The target is a beta-lactamase-related domain-containing protein from Nocardia.

Target sequence: MLEGVGPTRFAADLHDFLEQVRQKGQMPGLAAAVWWGSEPYAAAVTGFRKRNDPTPVTIGDRWHLGSNTKAMTATLIGLFVDRGVVRFEDQLNELLGGDQLHPGYAAVTVEQLLQHRGGAPENPPPHMRKHMSTDGIEPAAARAAAVTTILADSPAHTPGKYAYSNVGYMILGAALQRLCGASWESLMRTELFTPLRMNSAGFGGPGSPGTTDQPWGHNSTLEPMPPGPLSDNPPAFGPAGTVHCTLTDWGRFLGQHLAGARGAPSILSTVTMARLHQPARGGDYAAGWIVLTPEWANGPVLTHTGSNTLWTAETLLAPANNLIFAVVTNCGDDQAHQAVDDVTGWLIDNCTTGQTRGHPNR

Starting binder sequence: MELSEEFKKVVELAKKKFVEDNPDDPDAEKVFDENFEKALKESKSESEVARKLVSNAKGYKGFRRARRLFTVHFGRTPLGLLDI

The predicted pose of the binder on its target:
Amino acid sequence: MLEGVGPTRFAADLHDFLEQVRQKGQMPGLAAAVWWGSEPYAAAVTGFRKRNDPTPVTIGDRWHLGSNTKAMTATLIGLFVDRGVVRFEDQLNELLGGDQLHPGYAAVTVEQLLQHRGGAPENPPPHMRKHMSTDGIEPAAARAAAVTTILADSPAHTPGKYAYSNVGYMILGAALQRLCGASWESLMRTELFTPLRMNSAGFGGPGSPGTTDQPWGHNSTLEPMPPGPLSDNPPAFGPAGTVHCTLTDWGRFLGQHLAGARGAPSILSTVTMARLHQPARGGDYAAGWIVLTPEWANGPVLTHTGSNTLWTAETLLAPANNLIFAVVTNCGDDQAHQAVDDVTGWLIDNCTTGQTRGHPNR
Amino acid sequence: MELSEEFKKVVELAKKKFVEDNPDDPDAEKVFDENFEKALKESKSESEVARKLVSNAKGYKGFRRARRLFTVHFGRTPLGLLDI
Repeated sequence: MLEGVGPTRFAADLHDFLEQVRQKGQMPGLAAAVWWGSEPYAAAVTGFRKRNDPTPVTIGDRWHLGSNTKAMTATLIGLFVDRGVVRFEDQLNELLGGDQLHPGYAAVTVEQLLQHRGGAPENPPPHMRKHMSTDGIEPAAARAAAVTTILADSPAHTPGKYAYSNVGYMILGAALQRLCGASWESLMRTELFTPLRMNSAGFGGPGSPGTTDQPWGHNSTLEPMPPGPLSDNPPAFGPAGTVHCTLTDWGRFLGQHLAGARGAPSILSTVTMARLHQPARGGDYAAGWIVLTPEWANGPVLTHTGSNTLWTAETLLAPANNLIFAVVTNCGDDQAHQAVDDVTGWLIDNCTTGQTRGHPNR
Repeated sequence: MELSEEFKKVVELAKKKFVEDNPDDPDAEKVFDENFEKALKESKSESEVARKLVSNAKGYKGFRRARRLFTVHFGRTPLGLLDI
């Protein structure tokens, strides 16, 4: 539990660096956490839940993770692969039952979609996004309808080539709904959040309308956006980027991937976890993860960013170093993206430069 | 100036990502190379090259992945708070 991590010299230095970065970027709130394996090592929080409101950020606050959701959707796919419900090699013509499917998508696989090689457009067109935002629309049905409509047209990009796609992850969500007879949201709760004890996890902008019980998102002019429909993309986008949770609960999820990358037991079989962490030949995007090989890491790192333009979140897993970093803020402009990168860089500098500061692990 | 082998590898990764982020621009590689040459001519260190490559692209969104690649590989020192 990050709440039980007491002050240390490292945590105090992290806090002071966060405050420096937050002030430079004029950010409302900023928080970061570090795990050593599955164990909380350090955490720091700075700033405020809402601009011009004195309510401070706390370690128990919930943050919108944006596209960091994609690794969770990929993990959900992996769970059903382990159970024999779906295969990475399954093709869209098999999965969607589709008499509406454009022939250019017919042979696109689950693995290709996970790796952004399915040829789907980056986002649904604006008129479809407006429809998905209609009051009272059910997210699972809207997702399935949008996917059916988009896949009736030819691929936006050549299948097999990398092109980042939120639609690709919506397709994966719709496929799971068809296979399992339950919404992607329900499957996320029953198969991922509950088993990992991620009790803070939910969808959309966190918080109760009319309160500052959670951090509000802030737009590019630092206007606070209230909890509700205006604080996220339409719920139909769920599989691509609507999850929110505490840093503690995000660490529970990230810990599974760190353990799996180290060959230890996790929520997925060793084979499936390795498959989720393997990028396409010649690429660096695996199933919801960017995989890089910096020299300091003595092996691959798994990393991703996420933003719905109102919050920004970033994570880096360094399996050979047994480390997890997570950084979150409640704004999404270019300075927010630079800030989460700067904090990650500080963590790299202070946790991995050939020294294990304050931790006896070898 | 001479660039380390690791820095040159990261520059190539950054170029690849920039081209991938601009799939409809047939000149994306040329744009990246021109910005890199300018940054190289204006700089006295690898840290300064990385910073100027990101700055010279007019807005962080166009080169956000380049910054992340430099940050992941080198920490904050090439791109951090040292000169600001």

Every structure and binding outcome here comes from computation rather than experiment.

## Design 1

Do the binder mutations R67M and F74D together improve binding?

Prediction: No, they make modelled binding worse, so the starting binder remains the incumbent, the best design so far. In binder helix 4, Arg67 forms a salt bridge with target Asp341 and rests against Gln338, while binder Phe74 only grazes target Asp349. The variant cannot be placed reliably. Methionine cannot keep the salt bridge, but either mutation could be responsible.

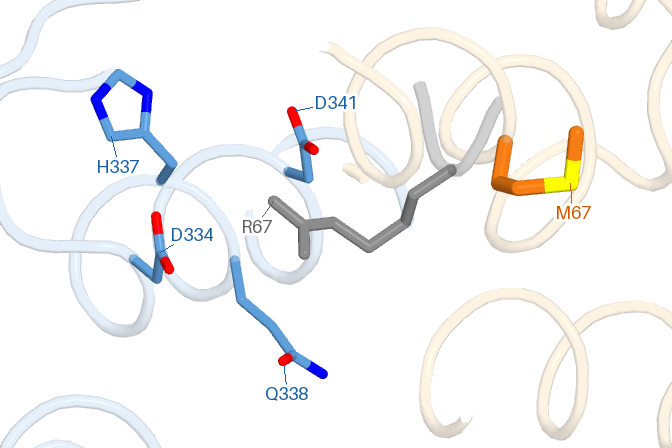
R67M overlaid on the earlier pose, with the old side chain gray, the new one orange, and target Asp334, Gln338 and Asp341 blue. Here and below, any dashes link polar atoms that lie close in one sampled model; the discussion ignores those that don't recur across predictions.

## Design 2

How would you characterise the effect of V72L on binding?

Prediction: Unfavourable, as binding is expected to suffer. Binder Val72, in helix 4, nestles against target Leu292, Pro294 and Leu316, with a backbone hydrogen bond to Trp296. Leucine is also hydrophobic, yet yields no dependable pose, suggesting that its shape fits poorly.

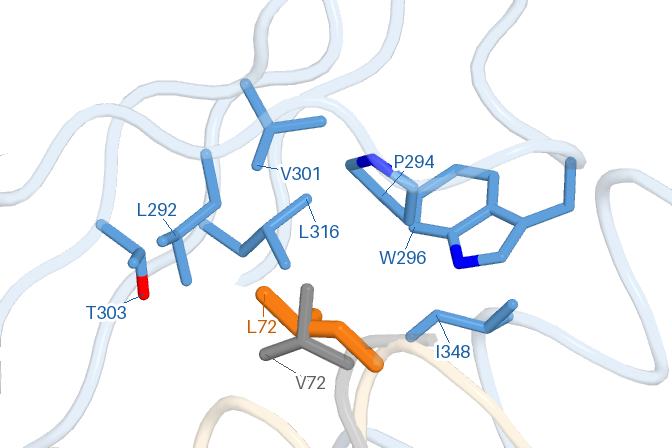
V72L among target Leu292, Pro294, Trp296 and Leu316.

## Design 3

Does R68V compromise binding?

Prediction: Yes, computed binding is compromised. From binder helix 4, Arg68 hydrogen-bonds to target Thr303, lies against Thr305 and forms salt bridges with Glu314 and Asp341. The variant's placement is uncertain, but valine is probably too short and nonpolar for this polar patch.

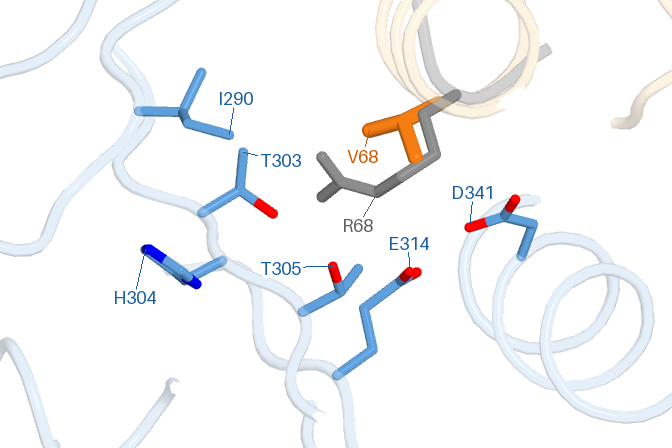
R68V beside target Thr303, Thr305, Glu314 and Asp341.

## Design 4

Should V72I be considered a downgrade from the incumbent?

Prediction: No, it is a predicted upgrade and is carried forward. Binder Ile72 keeps valine's contacts with target Leu292, Leu316 and Trp296, and trades Pro294 for Thr303. Unlike leucine, isoleucine shares valine's branching near the backbone, so the site may welcome extra bulk in that shape.

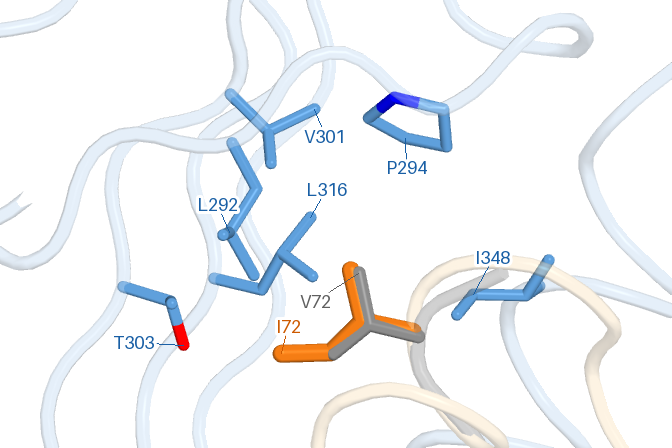
V72I among target Leu292, Pro294, Thr303 and Leu316.

## Design 5

Is the binder worse than the incumbent after E6V?

Prediction: Yes, it is expected to bind worse. Glu6, in binder helix 1, leans on target Glu295 and hydrogen-bonds to its backbone despite their like charges. Valine keeps the packing and removes the repulsion, but loses the bond, which may matter more. Elsewhere, binder Ile72 regains target Pro294, while binder His73 loses target Leu292.

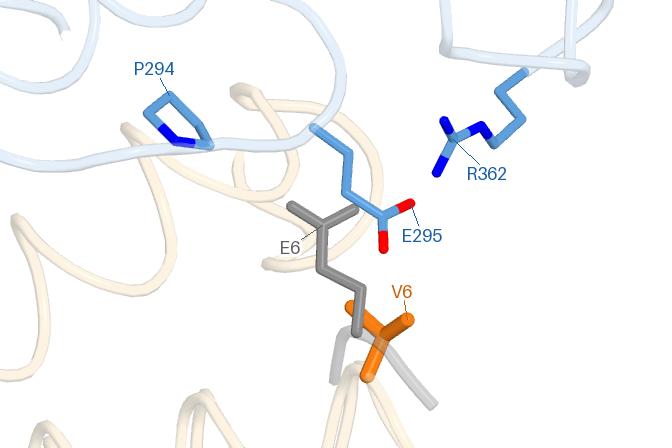
E6V near target Pro294 and Glu295.

## Design 6

Does R65E improve binding to the target?

Prediction: No, it makes predicted binding far worse. Arg65, in binder helix 4, hydrogen-bonds to target Tyr162. No trustworthy pose emerges with glutamate, whose negative charge is plausibly repelled by nearby target Asp284.

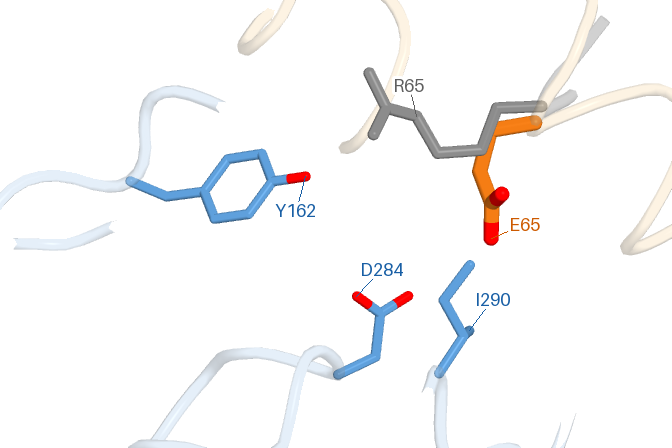
R65E overlaid on the earlier pose, with target Tyr162, Asp284 and Ile290.

## Design 7

What is the effect of F74H on binding?

Prediction: Strongly unfavourable, as modelled binding suffers greatly. Binder Phe74 merely brushes target Asp349, and the histidine variant has no reliable placement, so contacts do not explain the loss. Both designs with a polar residue here fare poorly, hinting that phenylalanine supports the binder's own fold.

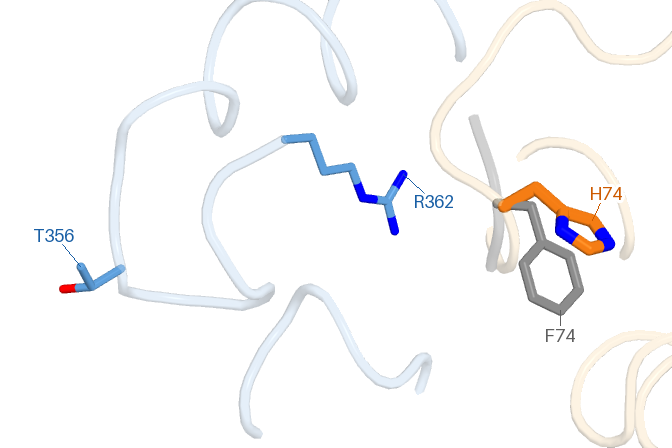
F74H with target Thr356 and Arg362.

## Design 8

Does K17H compromise binding?

Prediction: It doesn't; it greatly strengthens computed binding and joins the incumbent. In binder helix 1, the salt bridge from Lys17 to target Asp284 gives way to a hydrogen bond from His17. The shorter, less flexible histidine may be easier to hold in place, though this exchange hardly explains so large a gain.

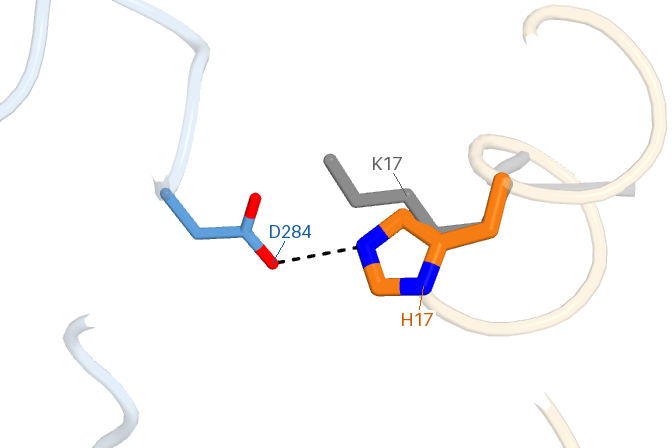
K17H beside target Asp284.

## Design 9

Should the I84D variant count as a downgrade from the incumbent?

Prediction: No, it is a modelled upgrade, and the mutation is kept. Residue 84 ends the binder's terminal loop, and neither isoleucine nor aspartate touches the target consistently. Contacts offer no explanation, although a charged residue may suit a solvent-facing tail better.

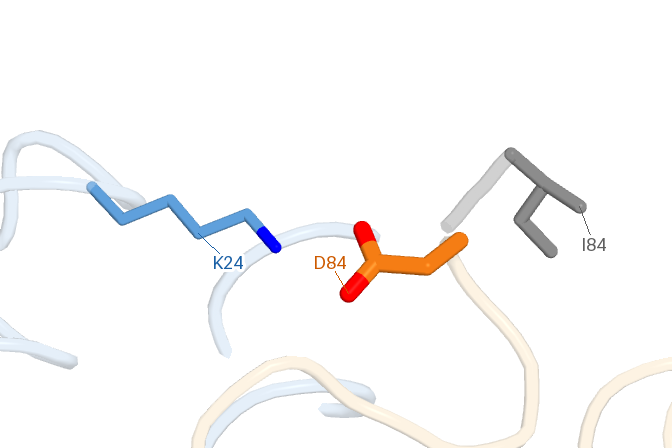
I84D and target Lys24, with the old binder overlaid on the new pose.

## Design 10

Is the binder worse than the incumbent after E6D and R76E?

Prediction: Yes, it is predicted to bind far worse. Binder Asp6 stays against the like-charged target Glu295 but loses the hydrogen bond to its backbone. In the binder's terminal loop, Arg76 contacts target Gly345 and makes a backbone hydrogen bond to Asp349, whereas Glu76 only skims this acidic area. Binder Arg68 also loses its salt bridge to target Asp341, although binder Glu20 and Arg68 gain packing against target Tyr162 and Glu314, respectively. Charge repulsion may contribute, but the mutations' effects cannot be separated.

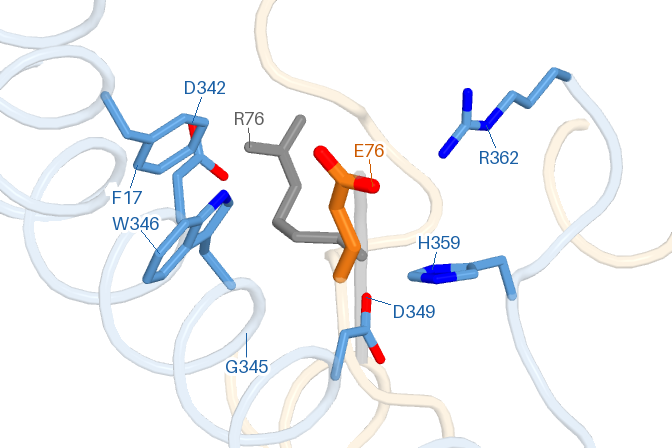
R76E near target Phe17, Asp342, Gly345 and Asp349.

## Design 11

Do A57L and R68H together improve binding?

Prediction: Yes, modelled binding improves, and both are carried forward. Position 57, in binder helix 3, has no lasting target contact before or after. Binder His68 gives up arginine's salt bridges, stays against target Thr305 and Asp341, and adds packing and a hydrogen bond with Thr303. Binder Glu20 and Arg65 gain packing against target Tyr162, binder Arg67 pairs with target Asp334, and binder Ile72 loses target Thr303. Histidine may supply a polar fit that valine cannot, but neither mutation is tested alone.

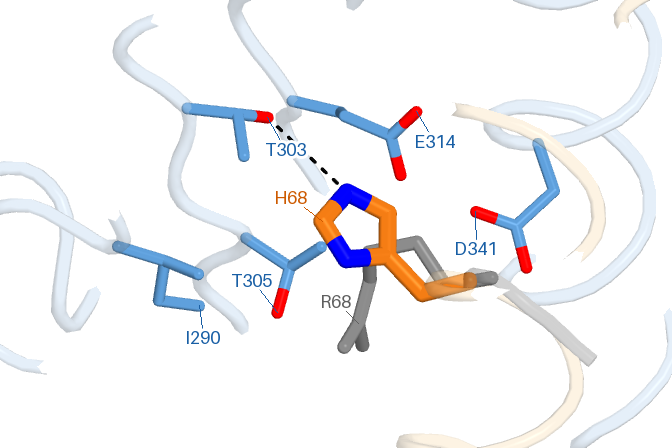
R68H among target Thr303, Thr305, Glu314 and Asp341.

## Design 12

How would you characterise the effect of K58D?

Prediction: Neutral, with computed binding essentially unaltered, so the incumbent stays. Lys58, in a binder loop, scarcely reaches target Asp334, and aspartate makes no persistent contact. The position seems too peripheral for charge reversal to matter.

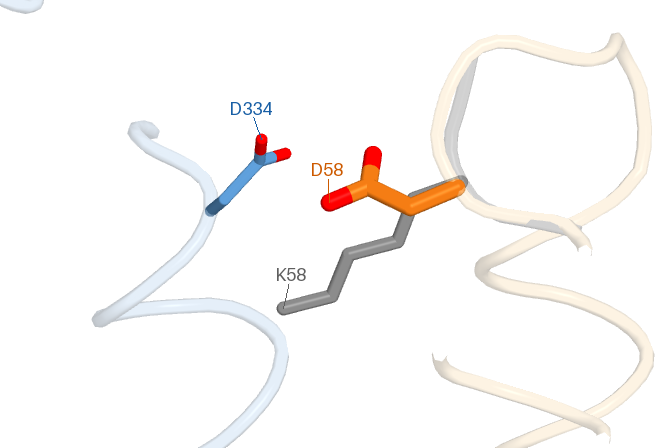
K58D near target Asp334.

## Design 13

Does G80P compromise binding?

Prediction: No, expected binding is about the same, and the incumbent stands. Gly80, in the binder's terminal loop, lightly touches target Gln338 and Asp342, while proline grazes only Gln338. Binder Phe63 and Arg67 lose contacts with target Asp334 at no evident net cost.

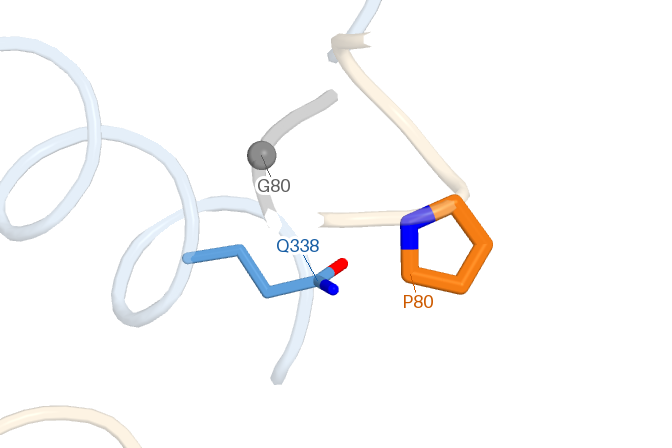
G80P and target Gln338, with the old binder overlaid on the new pose.

## Design 14

Should G80N be considered a downgrade from the incumbent?

Prediction: No, it is essentially a lateral move in predicted binding and is not kept. Binder Asn80 loses glycine's faint target contacts. Binder Arg76 gains a salt bridge with target Asp342 while binder Leu81 leaves target Lys24, changes that may offset each other.

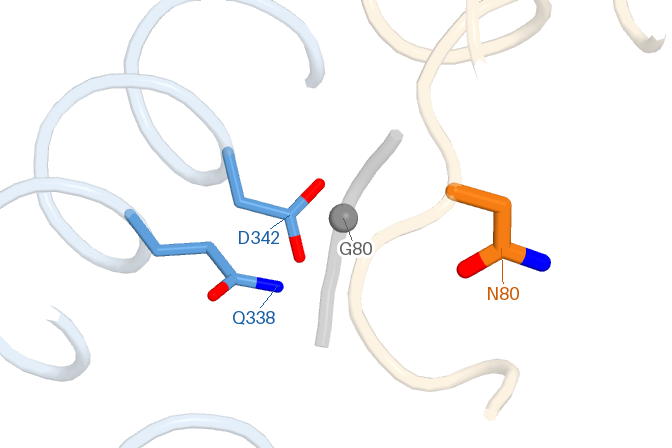
G80N near target Gln338 and Asp342.

## What the predictions favor

The best design carries K17H, A57L, R68H, V72I and I84D. Its interface is modelled with confidence, and it is predicted to bind far better than the starting binder.

Final binder sequence: MELSEEFKKVVELAKKHFVEDNPDDPDAEKVFDENFEKALKESKSESEVARKLVSNLKGYKGFRRARHLFTIHFGRTPLGLLDD

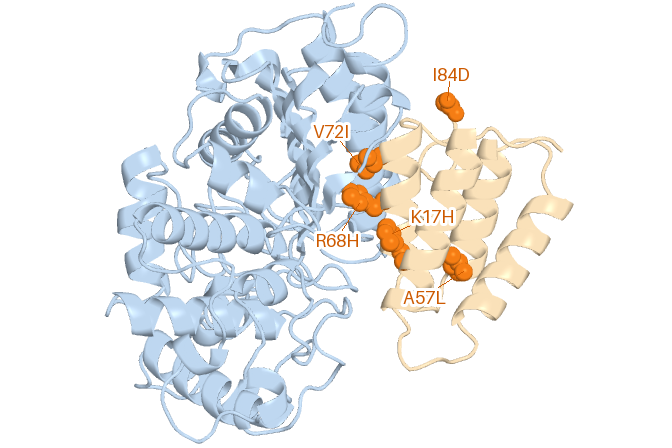
The final complex, with the target pale blue, the binder pale orange and the mutated side chains as orange spheres.

Binder helix 4 carries much of the interface. The predictions favor isoleucine at 72 against target Leu292 and Leu316, and a hydrogen-bonding residue at 68 facing target Thr303, with histidine preferred when accompanied by binder Leu57. The best design retains arginines at 64, 65 and 67 to meet target Asp334, Asp284 and Asp341.

In binder helix 1, the predictions favor histidine at 17 for target Asp284 and glutamate at 6 to reach the backbone of target Glu295. In the binder's tail, Leu81 and Leu82 provide packing but are never varied, and aspartate is preferred to isoleucine at 84. Positions 58 and 80 tolerate the replacements tried.

The predictions argue against leucine at binder position 72, valine at 6 or 68, glutamate at 65 and polar replacements for Phe74, and also against combining Asp6 with Glu76.